Minibinder changes against a CopG family regulator from Thermogladius

A tyrosine on a β-strand stood out at this site on a putative CopG family transcriptional regulator from Thermogladius, where it met both a strand and a helix of the 69-residue starting minibinder.

Target sequence: MKRRRFGISLPEELACELDRISREHGLDRSSVIATAVEKYVEGMSHYKNRHECLGVCIAVTEGEPNLRLEEFREVVVGYYHNHAKGLCLNIFVLRGDSNKVLELYYKLKKSSKKTVLVPLH

Starting binder: QENSIHFFFRRGDDYYEIYFPGATTEETRELLKAFLRAAFEDLSDDYYDRLIEVVIRAAVEIFAQLERA

This is the structural model for those sequences.
């Protein structure tokens, strides 16, 4: 087993949460981070290895999403938009090519206050 | 109150669109549930209320946290 060392920089609030979680579970920070990264990588591999996938993407934006929705028409089965108090909640029901689904997710992530991708199948 | 809701979904070759201005918080939750059931119904005949509830809970929690100023 080989280990690689590197430094990371986290927003203060996230760093505090990491410290709290580490204390609560009796784990060092490296262990918590490794688990989180492993989970993330597994999720990405899931999408890369699928011919067709089904999922839901949730994004909070300050206005209309900065997307060309026509570019993603083949994977968007439904779109729910709720605007309130200067924020928009956007929910995309997605089915199709997993590469295209991931492309949509990353584009939303760049321009959203929060983005979550929930694989369903 | 001030939730303006617009959603669409596909069913076969048909396209459905709904606009609901001025929804209350409770109406917003019901519209989201209706949207998800409609959208999932076209994709899968197997889909479970449990999975839909997970998505609804996540969406509502995320939006509520960001609305708190």
């Amino acid at each position: 087993m080989k280990r690689r060392r590197f430094g990371i920089s986290l927003p203060e609030e996230l760093a505090c949460e990491l410290d709290r979680i580490s204390r609560e579970h009796g784990l060092d920070r490296s262990s918590v981070i490794a688990t989180a990264v492993e989970k993330y990588v597994e999720g990405m591999s899931h999408y890369k290895n699928r011919h067709e996938c089904l999922g839901v993407c949730i994004a909070v934006t300050e206005g209309e999403p900065n997307l060309r929705l026509e570019e993603f028409r083949e994977v968007v089965v439904g779109y729910y938009h709720n605007h309130a108090k200067g924020l928009c909640l956007n929910i995309f029901v997605l089915r199709g090519d997993s590469n295209k689904v991931l492309e949509l997710y990353y584009k939303l992530k760049k321009s959203s206050k929060k983005t979550v991708l929930v694989p369903l199948h | 109150q001030e939730n303006s809701i617009h959603f669409f979904f596909r069913r076969g070759d048909d396209y459905y669109e709904i606009y609901f201005p001025g929804a209350t918080t409770e109406e917003t939750r019901e519209l989201l549930k209706a949207f998800l059931r409609a959208a999932f119904e076209d994709l899968s005949d197997d889909y479970y209320d449990r999975l839909i509830e997970v998505v609804i809970r996540a969406a509502v929690e995320i939006f509520a946290q960001l609305e708190r100023a």

That tyrosine was the target's Tyr80. The binder's first strand paired with the backbone of target Val77, Tyr79, His81 and His83, while its two helices covered a hydrophobic face that included target Val56, Leu89, Ile91 and Val93. All structures and changes in binding were computed, not measured in the lab. Each mutant was made from the best design so far and compared with it.

1. With Asn3Asp/Ala59Gly, the predicted result was a large loss of binding. Binder Asn3, on the first strand, had grazed target Asn82, His83 and Ala84, and Ala59, in the second helix, had lain at the edge of target Leu89 and Ile91. The mutant could not be placed reliably on the target. Glycine may have loosened the helix, or the new charge may have suited the strand poorly.

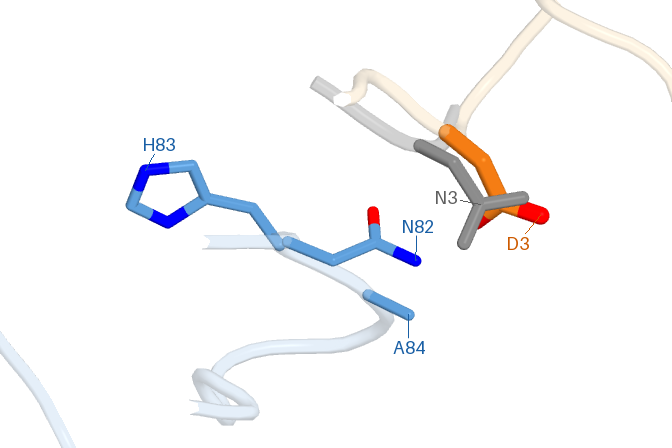
Asn3Asp, with the old side chain in gray, the new one in orange and target Asn82, His83 and Ala84 in blue. Dashes in these pictures mark polar contacts in a single prediction; the description keeps to bonds found in a majority of the models.

2. The Arg10Asn/Glu67Asp mutant was expected to bind far less avidly than the starting design. Binder Arg10 had paired with the backbone of target Val77, close to the like charge of target Arg73, while Glu67 in the second helix had no consistent partner. No dependable complex emerged. Any relief of repulsion was perhaps outweighed by asparagine's poor fit in strands and aspartate's in helices.

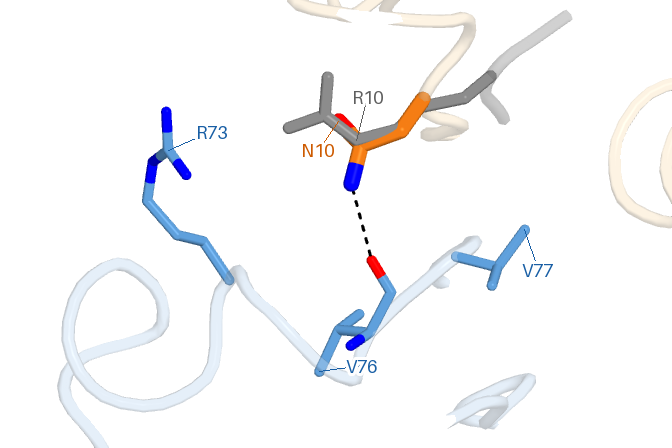
Arg10Asn beside target Arg73, Val76 and Val77.

3. Summary for His6Ser/Arg10Tyr: a large predicted setback. Both positions lay on the binder's first strand and had formed backbone hydrogen bonds, with target His81 and Val77 respectively. The new residues could in principle have made the same bonds, yet the mutant's position was uncertain, so the contacts did not explain the loss.

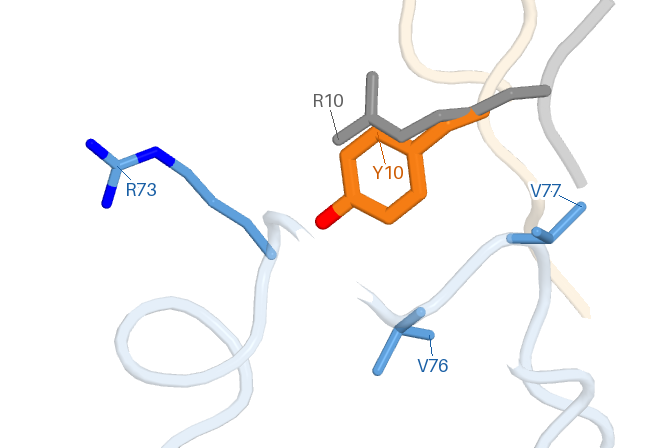
Arg10Tyr with target Arg73, Val76 and Val77.

4. Leu43Asp/Ala69Gln seemed to enhance modelled affinity, and both changes were carried forward. Binder Leu43, in a loop, had rested against target Leu54 and Arg95. Aspartate gave up that packing, and the binder's last residue made no lasting contact in either form. Elsewhere, binder Ala59 settled against target Leu89 and binder Leu66 against target Lys113. The second helix may have seated better, though neither change could be credited alone.

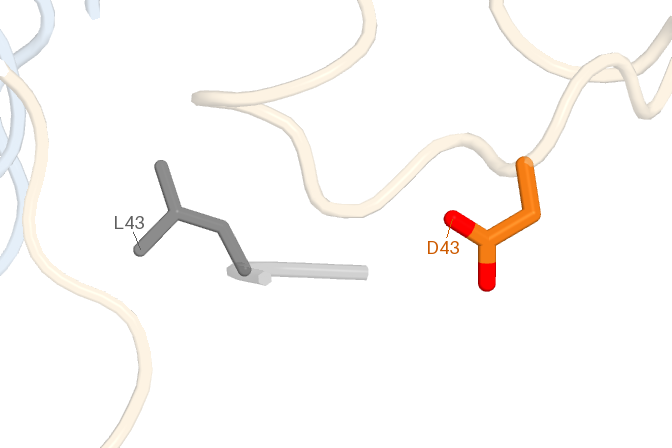
Leu43Asp, with the old binder laid onto the new pose.

5. When the binder took on Phe35Tyr/Ala39Ile, the computed result was a steep loss of binding. In the first helix, Phe35 had covered target Gly78, Tyr79, Tyr80 and Val93, and Ala39 had also met that valine. The mutant found no convincing placement. A snug patch plausibly had no room for an added hydroxyl, a larger branched side chain, or both.

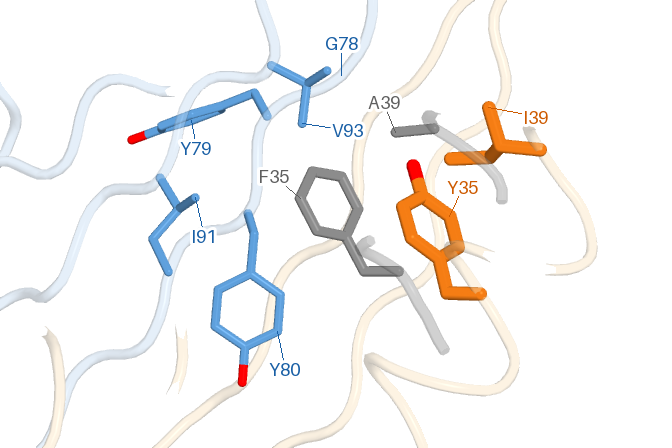
Phe35Tyr/Ala39Ile laid onto the earlier pose, with target Gly78, Tyr79, Tyr80, Ile91 and Val93.

6. The Asn3Gln/Ala39Glu mutant was predicted to bind much less avidly than the best design so far. In that design, binder Asn3 had leaned on target Asn82 and binder Ala39 on target Val93. With no trustworthy structure for the mutant, the cause stayed open, but pressing a carboxylate against valine looked costlier than lengthening an amide side chain.

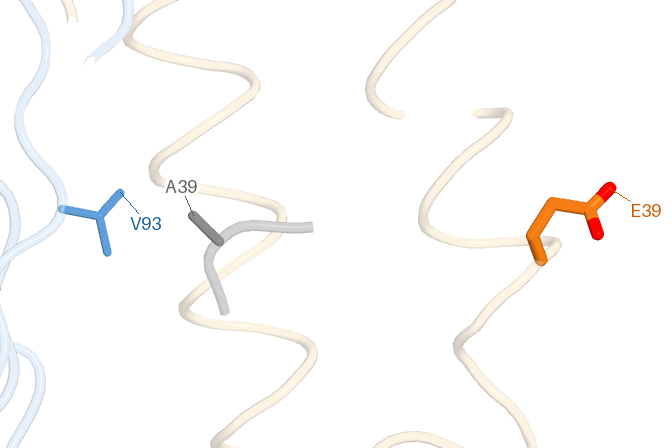
Ala39Glu laid onto the earlier pose, next to target Val93.

7. Summary for Glu2Ala/Phe7Leu: a setback in predicted binding. Binder position 2, in the opening loop, only skimmed target His83 and Ala84 before and after. Leucine at strand position 7 still reached target Tyr80, but binder Phe63 lost its contact with target Ala84. An aromatic ring may have matched the tyrosine better than the smaller leucine did.

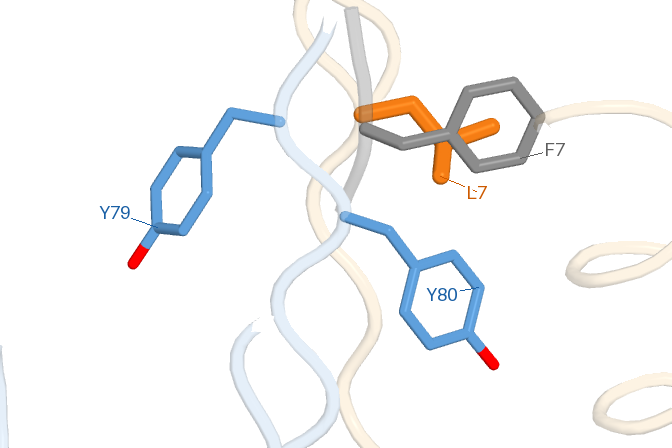
Phe7Leu beside target Tyr79 and Tyr80.

8. Asn3Phe/Thr28Val seemed to diminish computed affinity sharply. Binder Asn3 had touched target Asn82, and Thr28, in the first helix, had made a backbone hydrogen bond to target Tyr80. Both polar residues became hydrophobic, and no clear binding mode remained. Valine resembles threonine in shape and could have offered the same backbone bond, so that contact gave no ready explanation.

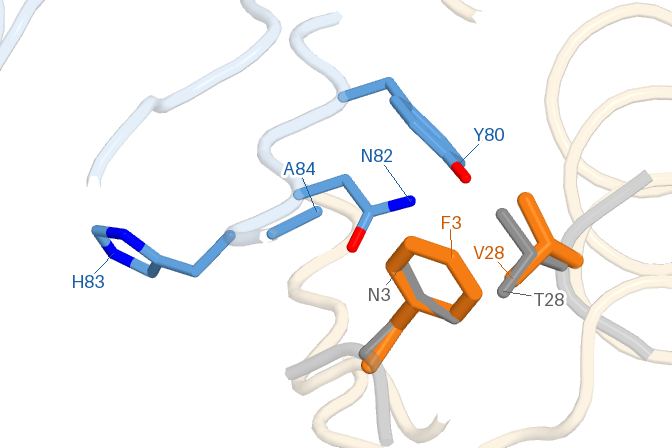
Asn3Phe/Thr28Val with target Tyr80, Asn82, His83 and Ala84.

9. With Phe8Tyr/Phe35Tyr, the expected result was a severe loss of binding. Binder Phe8 had held target Tyr79 through backbone and side chain, while binder Phe35 had lain over target Gly78, Tyr79, Tyr80 and Val93. Each ring gained only a hydroxyl, yet the complex became uncertain. Phe35Tyr was shared with mutant 5, suggesting that a polar group fitted badly there, although it was never tested alone.

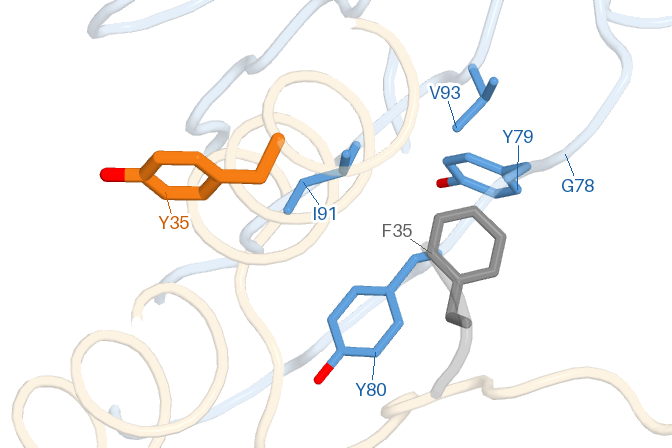
Phe35Tyr laid onto the earlier pose, among target Gly78, Tyr79, Tyr80, Ile91 and Val93.

10. The Phe8Val/Phe9Tyr mutant was expected to bind less avidly than the best design so far. Valine at binder position 8 preserved the backbone pairing with target Tyr79 but no longer packed against it. Binder position 9 stayed at the margin of target Val77 and Gly78. The bond from binder Thr28 to target Tyr80 also went, as did the contact of binder Leu66 with target Lys113. Valine suits strands, but was probably too short to replace the ring.

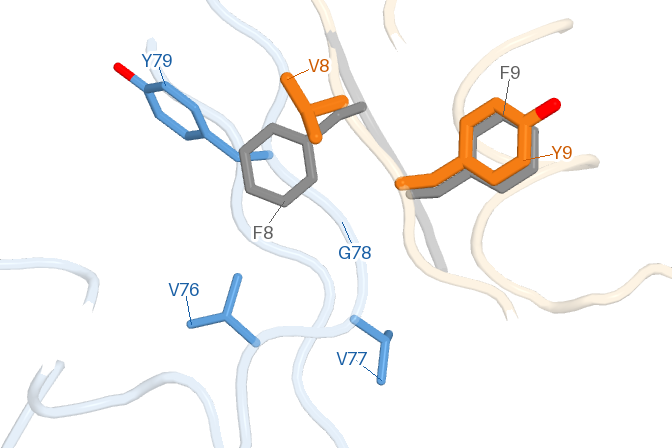
Phe8Val/Phe9Tyr along target Val76, Val77, Gly78 and Tyr79.

11. Summary for His6Leu/Arg10Met: a major setback in modelled binding. These strand residues had paired with target His81 and Val77, and their hydrophobic replacements yielded no reliable arrangement. Asparagine, tyrosine and methionine at binder position 10 had now all accompanied large losses. That hinted at a need for arginine despite nearby target Arg73, though the contacts did not show why and each mutant carried a second change.

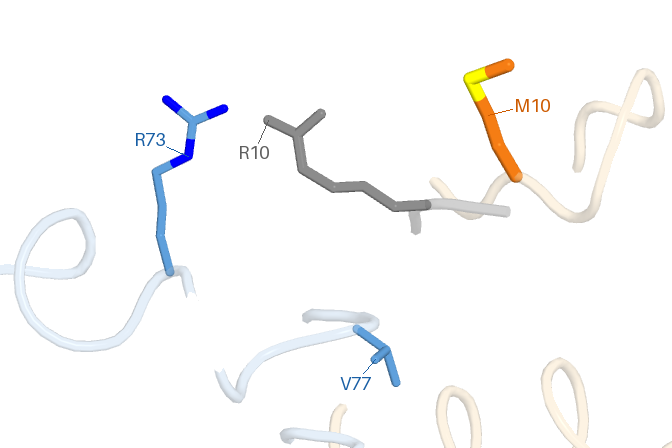
Arg10Met laid onto the earlier pose, near target Arg73 and Val77.

12. His6Tyr/Leu66Val seemed to enhance predicted affinity greatly, and both changes were kept. Binder Tyr6 retained the backbone bond with target His81 and added packing against target Tyr79. In the second helix, Val66 met target Val60 and Lys113 as leucine had, and also target Leu87, while binder Ile62 gained target Ile58 and Val60. The larger ring and a closer-fitting helix may both have helped, outweighing the lost links from binder Thr28 to target Tyr80 and binder Phe63 to target Ala84.

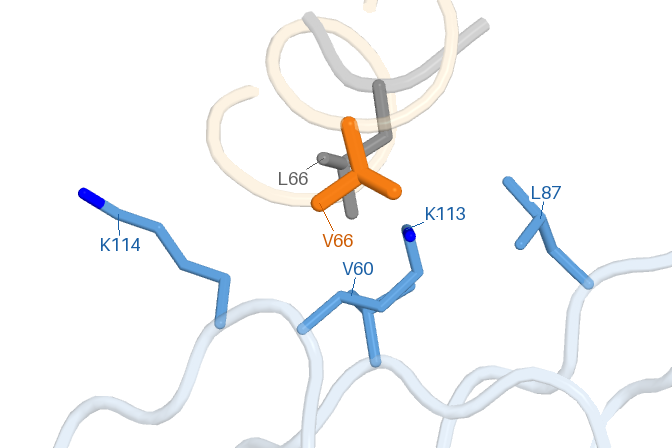
Leu66Val among target Val60, Leu87, Lys113 and Lys114.

13. Once the binder took on Asn3Phe/Phe7Ile, the modelled result was a loss of binding. Binder Phe3 lay against target Asn82 and Ala84, which asparagine had only brushed, and binder Ile7 still met target Tyr80. Binder Tyr6 added packing with target His81 and binder Thr28 regained its bond, but binder Phe8 lost target Val76. The added contacts did not account for the decline. As in mutant 7, removing the ring at position 7 was a plausible cause.

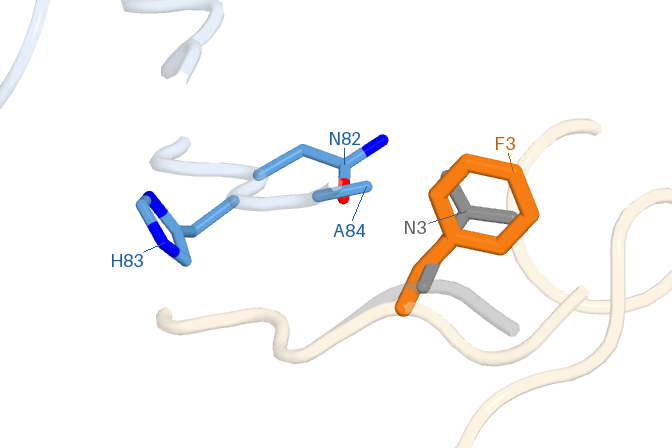
Asn3Phe beside target Asn82, His83 and Ala84.

14. The Tyr6Thr/Tyr48Leu mutant was predicted to bind less avidly than the best design so far. Binder Thr6 kept the backbone bond with target His81 but lost the packing against target Tyr79, and position 48 in the second helix gave up a faint contact with target Leu54. Binder Phe35 and Phe40 gained target Ile91 and Leu54 respectively, while binder Phe8 slipped off target Val76. Together with mutant 12, this suggested that the tyrosine at position 6 was useful for its reach.

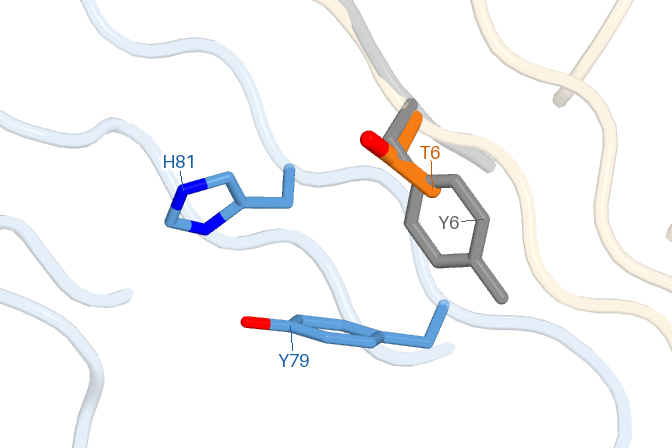
Tyr6Thr with target Tyr79 and His81.

15. Summary for Tyr15Phe/Thr28Ala: a predicted improvement, which was carried forward. Binder position 15, on the second strand, had no regular contact with either side chain. Binder Thr28 had only grazed target Tyr80 and Asn82, whereas Ala28 made the backbone hydrogen bond to that tyrosine, and binder Phe8 gained target Gly78. Alanine's preference for helices may have steadied the first helix, though an internal effect of Phe15 was also possible.

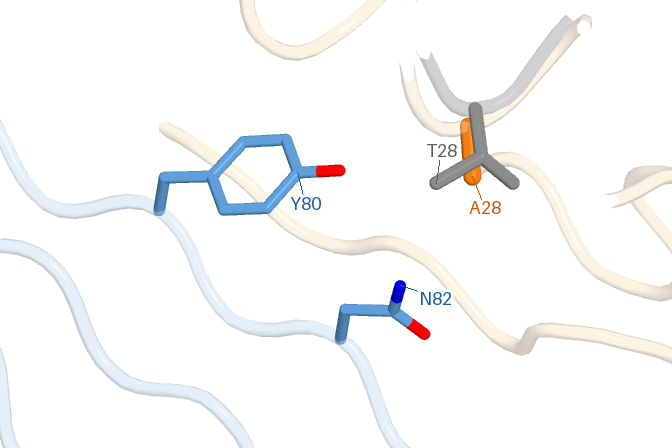
Thr28Ala near target Tyr80 and Asn82.

16. Ser4Asp/Asp42Glu seemed to leave computed affinity intact, and the changes were not kept. Binder position 4 paired with the backbone of target His83 as either serine or aspartate, and loop position 42 had no persistent partner before or after. This was consistent with neither side chain contributing much to the interface.

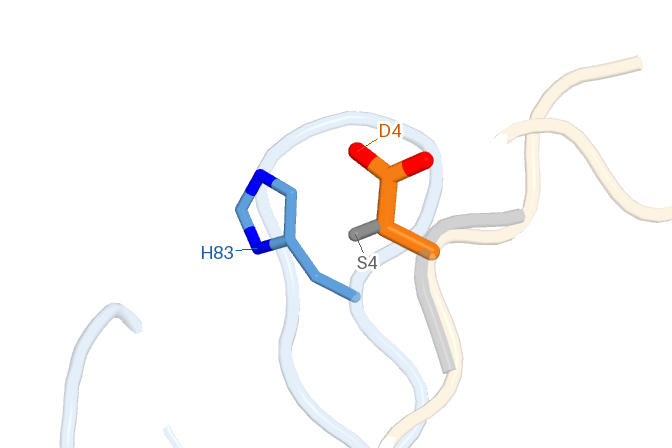
Ser4Asp next to target His83.

17. With Glu2Pro/Phe35Leu, the predicted result was a loss of binding. Binder position 2 remained on the fringe of target His83 and Ala84. Binder Leu35 held target Tyr79 and Tyr80 but fell short of target Gly78 and Val93. Binder Phe8 also lost target Gly78, and binder Glu67 lost its packing with target Lys85. Leucine probably underfilled the space that the phenyl ring had spanned.

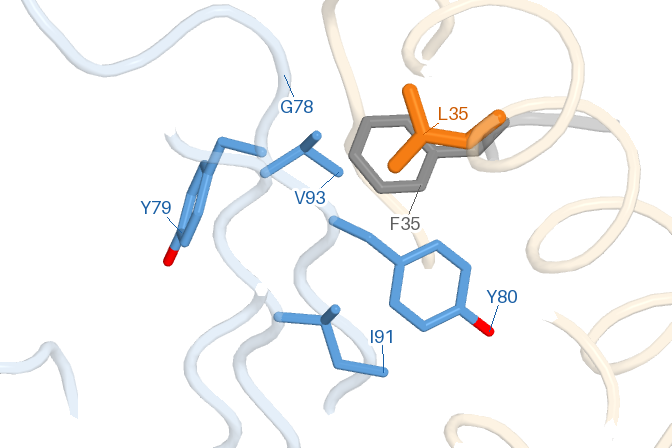
Phe35Leu among target Gly78, Tyr79, Tyr80, Ile91 and Val93.

The best design overall was mutant 15, which carried His6Tyr/Tyr15Phe/Thr28Ala/Leu43Asp/Leu66Val/Ala69Gln. It was predicted to bind far better than the start, with a confidently modelled interface.

Final binder: QENSIYFFFRRGDDFYEIYFPGATTEEARELLKAFLRAAFEDDSDDYYDRLIEVVIRAAVEIFAQVERQ

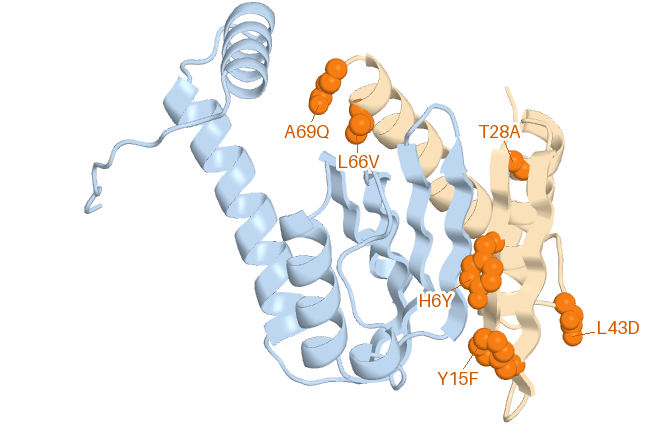
The final complex, with the target in pale blue, the binder in pale orange and side chains that differ from the start as orange spheres.

The predictions favored a binder strand that paired through positions 4, 6, 8 and 10 with target His83, His81, Tyr79 and Val77. They preferred aromatic side chains along it, with binder Tyr6 and Phe8 against target Tyr79 and binder Phe7 against target Tyr80, and they favored keeping binder Arg10.

In the first helix, the preferred arrangement had Ala28 bonded through its backbone to target Tyr80, Leu32 against target Ile91, Phe35 spanning target Gly78, Tyr79, Tyr80 and Val93, and a small Ala39 beside that valine. Binder Phe40, Val55, Ala59, Ile62, Phe63 and Val66 completed a hydrophobic cover over target Val56, Ile58, Val60, Leu87 and Leu89, and binder Glu67 formed a salt bridge with target Lys85.

Because changes always came in pairs, each single-position preference remained an inference. On that footing, the predictions argued against removing the rings at binder positions 6 to 8, replacing Arg10, giving position 35 a hydroxyl or a smaller side chain, adding bulk or charge at 39, and putting glycine at 59.